The target is a transglutaminase-like domain-containing protein from Enterobacterales.

Target sequence: MKNLINDVATEARALLNGILADCDTDDTTGTCLFASLLLARLAHSKGLLAVIRGGDGKADGGLFTIHGGYGHYWCEISINDELHIVDISADQFGFEGVIVKSINEAEGWPRYIPGNQDVVNAGVEELFNHGY

Starting minibinder sequence: MRFILRAIREAPAEVILVILITFLEGHSPSVRSLKRLYKAAKEMYKKTGDPNYKEMIEIIEAYVKAKGLEEEFYNN

Folding the sequences together gives this model.
Amino acid sequence: MKNLINDVATEARALLNGILADCDTDDTTGTCLFASLLLARLAHSKGLLAVIRGGDGKADGGLFTIHGGYGHYWCEISINDELHIVDISADQFGFEGVIVKSINEAEGWPRYIPGNQDVVNAGVEELFNHGY
Amino acid sequence: MRFILRAIREAPAEVILVILITFLEGHSPSVRSLKRLYKAAKEMYKKTGDPNYKEMIEIIEAYVKAKGLEEEFYNN
Repeated sequence: MKNLINDVATEARALLNGILADCDTDDTTGTCLFASLLLARLAHSKGLLAVIRGGDGKADGGLFTIHGGYGHYWCEISINDELHIVDISADQFGFEGVIVKSINEAEGWPRYIPGNQDVVNAGVEELFNHGY
Repeated sequence: MRFILRAIREAPAEVILVILITFLEGHSPSVRSLKRLYKAAKEMYKKTGDPNYKEMIEIIEAYVKAKGLEEEFYNN
């Protein structure tokens, strides 16, 4: 069960890496919303429930380190009611490129605090509403 | 373009729109590249009937219009 989430996260990161390579970069800076959406849709294709979370790194959630808070997006993915935090773009903050941790895990960095979900959902919607 | 063209054919249809949008935002593709993506999307829609490929077609058409590329893109 947990291996399935690790496999999906690894596959999603490989997709992200390939896209960035076609864009002549290996830098994940600024990709966290795209990365989270890619992960969520890949998870859904495997029958997993996935929700995109995020925050601004200030008063409205985010990713937190010993150096402070950062605006970021990630996923919560569940199997059989076991909820996991999954992040495929935390390497921009100096962490591993694929993080999988139980939502009940209280220790270690980085720490994830969900912000206003309506703001997150609006951000996802905006990815499809370009000035084309 | 090698990865993106392969991914459109091999990745789950649910993710192809994210792949496309990520690529368009991070890259200014040539008309030739857009034609290749367009052809691949049409082939996959014909093969699968999956509405994600139809939406991919529509996004490419909208991008072409927004960038003023219609003459070169639609000229065979």

Structures and binding changes alike are computed rather than measured, reflecting a model's assessment of each variant's interface.

The first trial, I19->L in the binder's second helix, reads as a predicted gain for binding. The isoleucine touches only the target's own I19, whereas leucine also reaches target L15 and L38. Leucine branches farther from the backbone, which probably helps it fill this hydrophobic patch. Nearby, binder F23 gains contact with target I19, while binder I4 stops packing against target D22. The variant becomes the incumbent, the best design so far and the basis for the next substitution.

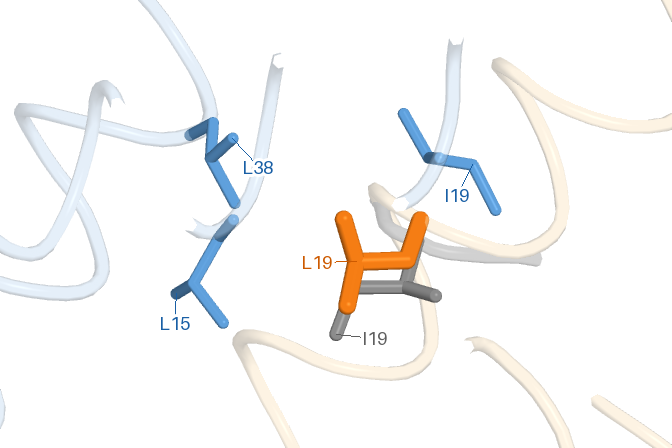
Binder I19->L with target L15, I19 and L38, showing the old side chain in gray, the new one in orange and target residues in blue. These views use one predicted model apiece and draw its polar contacts as dashes; the description keeps to bonds found in a majority of the models.

R2->K, in the first helix, is a probable wash for predicted binding. Both residues form a hydrogen bond to target D22 through the backbone, so exchanging one positively charged side chain for another plausibly matters little. The incumbent keeps R2.

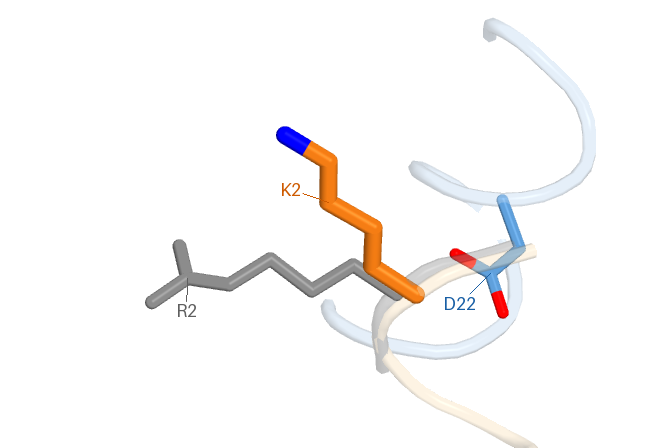
Binder R2->K beside target D22.

After E25->H, the binder is predicted to hold the target more tightly than the incumbent does. Glutamate at this second-helix position lies against target F34. Histidine keeps that contact and adds target Y132, which binder K67 now touches too. A largely neutral ring probably suits these aromatic neighbors better than a carboxylate does. H25 is carried forward.

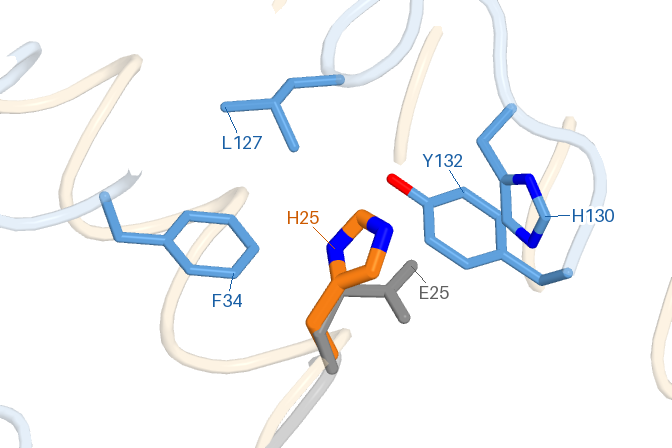
Binder E25->H with target F34, L127, H130 and Y132.

The predicted binding outcome for I59->D, relative to the incumbent, is a large loss. I59, in the fourth helix, only grazes target Y132, and the aspartate variant cannot be placed reliably on the target. Trading a hydrophobic side chain for a short, charged one may unsettle this particular design, but there are no dependable new contacts to explain the result. The substitution is set aside.

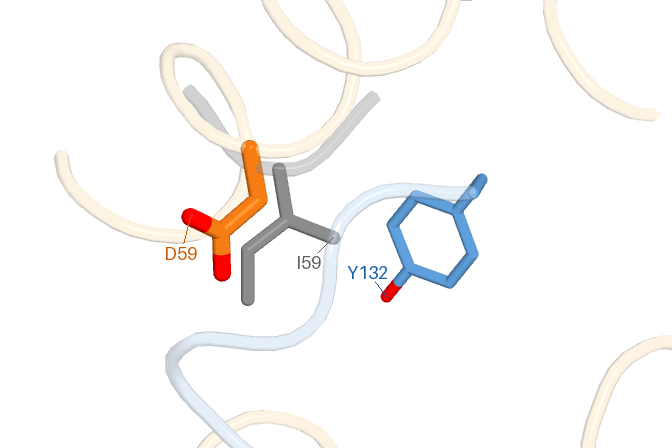
Binder I59->D near target Y132, with the variant superimposed on the earlier design's pose.

The H25->L form of the binder is expected to grip the target far less tightly. Leucine still meets target F34 and Y132, but binder T22 loses its contact with the former and binder K67 with the latter. New contacts from binder P12 and E14 to target L42 and S45, respectively, do not compensate. Since histidine outranks both glutamate and leucine, its flat, polar ring seems to offer something beyond the removal of a charge. H25 stays.

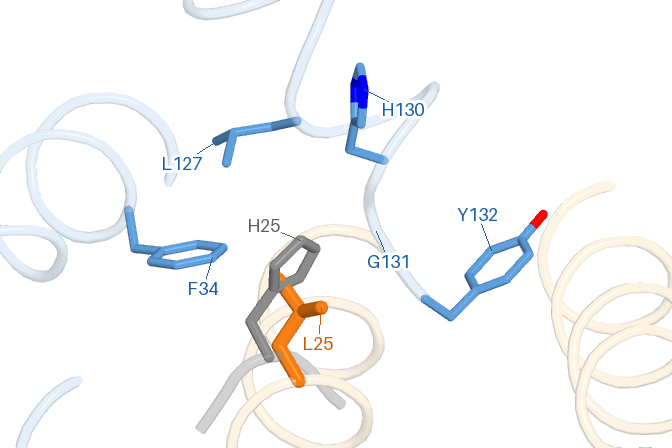
Binder H25->L with target F34, L127, H130, G131 and Y132.

The I4->L variant's modelled engagement with the target likely remains steady. Either isomer at this first-helix position rests against target I19 and makes a backbone hydrogen bond to target D22, suggesting that the site is indifferent to where the side chain branches. An added contact between binder E14 and target S45 brings no evident benefit, and the incumbent is unchanged.

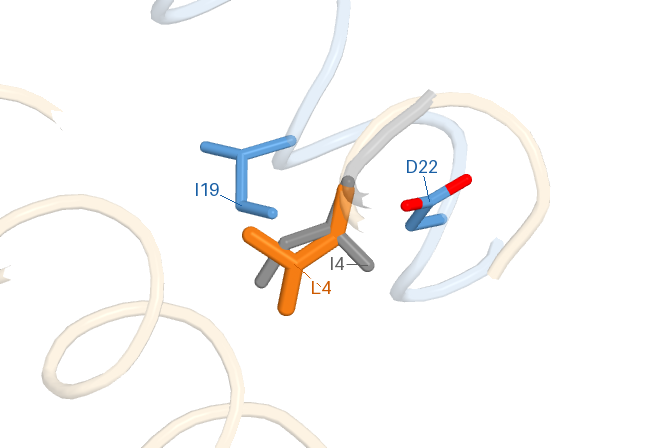
Binder I4->L beside target I19 and D22.

E14->N, in the second helix, comes out as a predicted loss for binding. Glutamate lies against target R41 and H44 and forms a hydrogen bond with H44. Asparagine keeps the interactions with R41 and adds a hydrogen bond to its backbone, but loses H44 altogether. The shorter, neutral side chain probably lacks both the reach and the charge that suit this basic patch. E14 is retained.

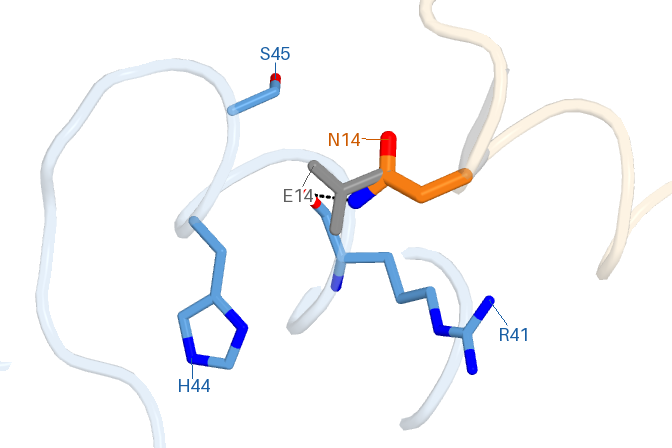
Binder E14->N with target R41, H44 and S45.

F23->S is a probable impairment of predicted binding, and a severe one. In the incumbent, the phenylalanine ring extends from the second helix to cover target I19 and D22. With serine, no reliable bound arrangement emerges. A small polar side chain presumably cannot replace the broad packing surface of the ring, and the incumbent keeps F23.

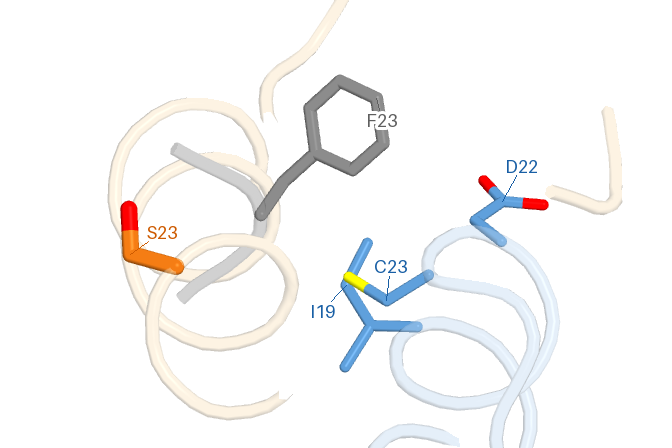
Binder F23->S with target I19, D22 and C23, the variant being superimposed on the earlier design's pose.

After M1->I, the binder is expected to hold the target more loosely than the incumbent does. Methionine and isoleucine at the amino terminus both make a backbone hydrogen bond to target D22, so the contacts do not account for the decline. M1 remains.

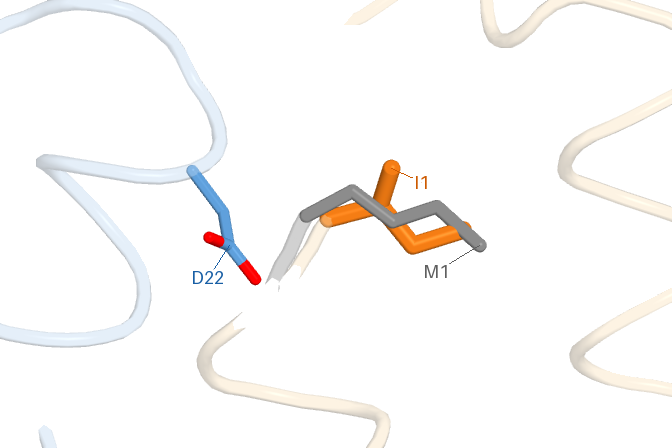
Binder M1->I beside target D22.

For G26->M, the computed binding outcome against the incumbent is a gain. Glycine, at the end of the second helix, scarcely reaches target C23, while methionine extends to target L20 and T31. The long, flexible side chain probably fills space that glycine leaves empty, and it may also steady the helix. Farther along the interface, binder E14 gains packing against target S45 and a hydrogen bond to its backbone. M26 joins the incumbent.

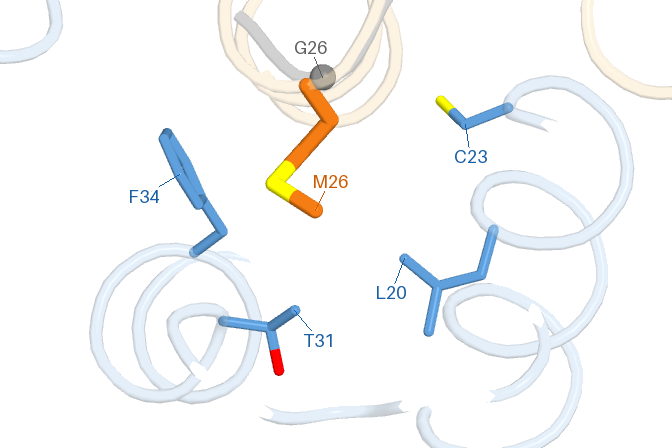
Binder G26->M with target L20, C23, T31 and F34.

The L19->V form of the binder is predicted to grip the target less tightly. Leucine spans target L15, I19 and L38, but valine reaches only I19. Binder I4, E14 and I21 also lose packing against target I19, S45 and L127, respectively. Valine shares the beta branching of the original isoleucine, and both fall short of leucine, which supports the inference that reach across this patch matters. L19 is kept.

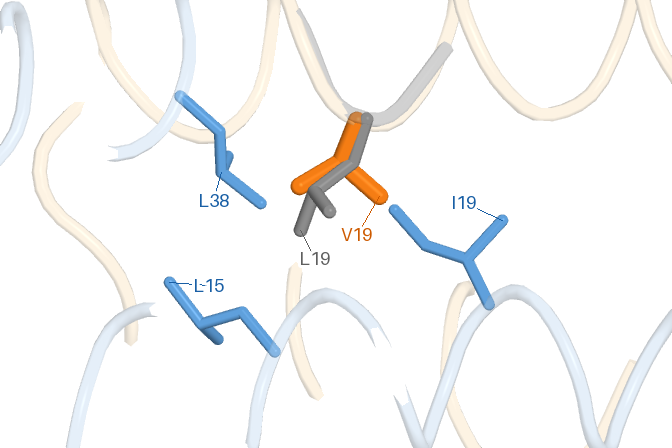
Binder L19->V with target L15, I19 and L38.

When I59->D is made in the present incumbent, modelled engagement with the target likely intensifies. Where isoleucine merely brushes target Y132, aspartate lies against it and forms hydrogen bonds with both it and target H130. Binder M26 also gains target F34, although binder I21 loses target L127 and binder K67 loses target Y132. The new hydrogen bonds plausibly supply the benefit. The same substitution was strongly unfavorable earlier, and the two backgrounds differ only by G26->M, so M26 may secure an arrangement in which aspartate can find its partners. D59 is carried forward.

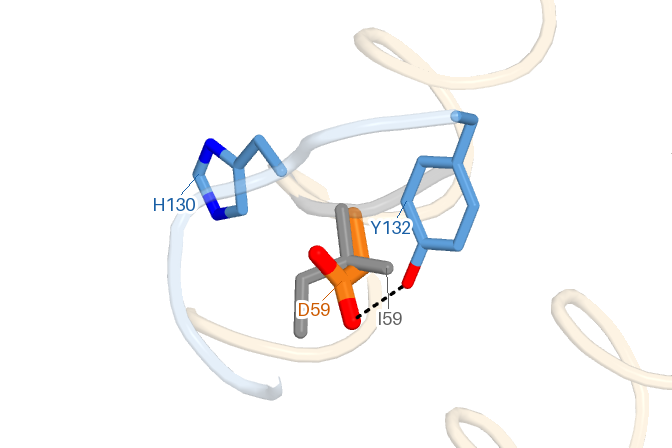
Binder I59->D with target H130 and Y132.

A62->V, in the fourth helix, reads as a large predicted loss for binding. Alanine sits against target H130, whereas the valine variant yields no trustworthy placement on the target. The extra bulk may crowd the target's loop, or beta branching may disturb the binder's helix, though neither can be confirmed from contacts. A62 stays.

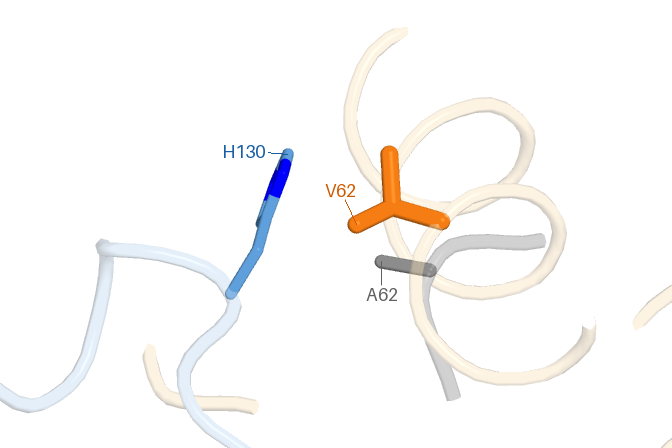
Binder A62->V near target H130, with the variant superimposed on the earlier design's pose.

I21->M, in the second helix, is a probable impairment of computed binding. Isoleucine contacts target F128, and methionine adds target L127, while binder V15 gains target L38. However, binder P12, F23 and M26 lose contact with target S45, I19 and L20, respectively. The longer side chain may win its local contact at the expense of the fit elsewhere. The incumbent retains I21.

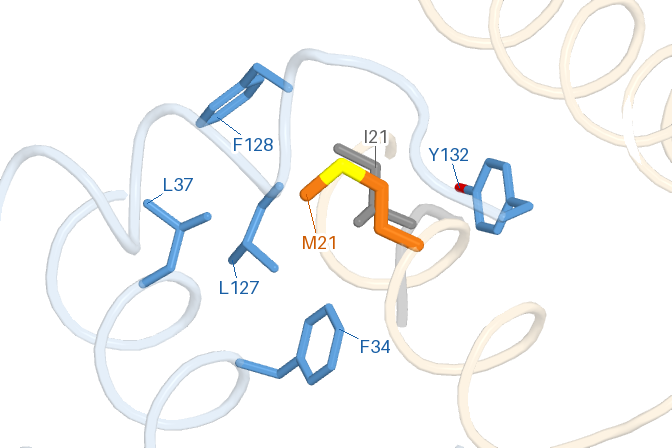
Binder I21->M with target F34, L37, L127, F128 and Y132.

After L24->M, the binder's predicted hold on the target is looser than the incumbent's. Both residues touch target Y132 from the second helix, and the differences appear elsewhere. Binder E14 loses its packing and hydrogen bond with target H44, and binder D59 loses its hydrogen bond with target H130. Methionine may shift the binder's seating enough to break these geometry-sensitive interactions. L24 is kept.

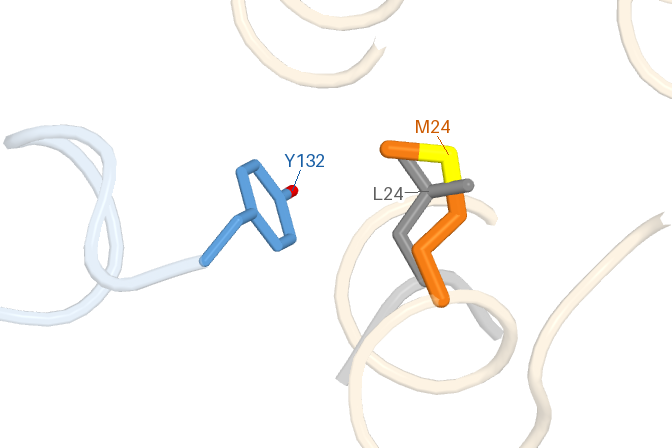
Binder L24->M beside target Y132.

The predicted binding outcome for M1->K, compared with the incumbent, is a wash. Lysine gives up the terminal backbone hydrogen bond to target D22 and finds no consistent partner. Binder R2 loses its own backbone bond to D22 but now lies against that residue and bonds to its main chain, while binder F3 loses target I19. The rearrangement at R2 may offset these losses. The substitution is not adopted.

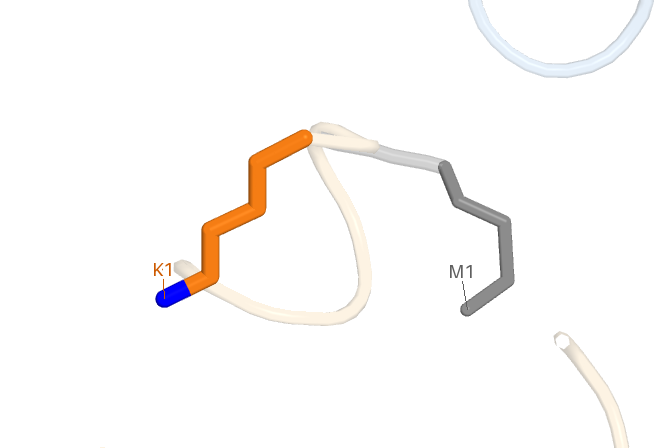
Binder M1->K, with the old binder superimposed on the new pose and no target residue close enough to be drawn.

The best design overall combines I19->L, E25->H, G26->M and I59->D. It ranks far above the starting design in predicted binding, and its interface is modelled with confidence.

Final sequence: MRFILRAIREAPAEVILVLLITFLHMHSPSVRSLKRLYKAAKEMYKKTGDPNYKEMIEDIEAYVKAKGLEEEFYNN

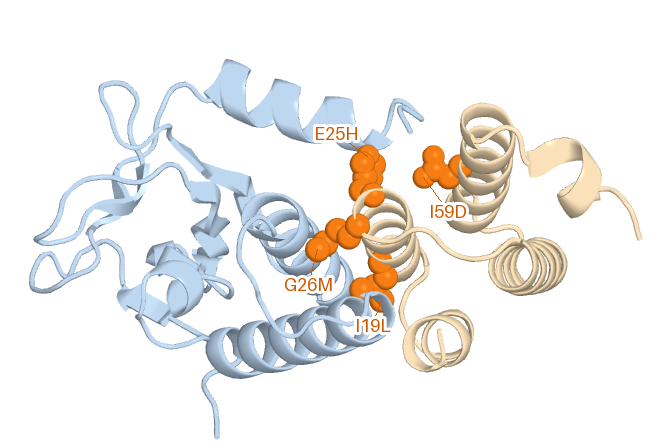
The whole final complex, with the target in pale blue, the binder in pale orange and the side chains that differ from the start as orange spheres.

Against this target, the predictions favor a largely hydrophobic second helix with closely fitted side chains. Binder V15, V18, I21 and T22 cover a surface that includes target F34, L37, L38, L42 and F128. Position 19 does best with leucine, which spans target L15, I19 and L38. Position 23 favors phenylalanine over serine, position 25 a histidine ring against target F34 and Y132, and position 26 a methionine that reaches target L20 and T31.

Around this core, the predictions favor well-placed hydrogen bonds. The backbone of binder residues 1 to 4 engages target D22 and tolerates several side-chain changes, though not isoleucine at position 1. Glutamate at position 14 reaches target H44, and aspartate at position 59 engages target H130 and Y132, a benefit seen only with M26 present. The modelled results argue against shortening positions 14, 19 or 23, placing leucine or glutamate at 25, enlarging A62 to valine, or introducing methionine at 21 or 24, where local contacts survive but others across the interface are lost.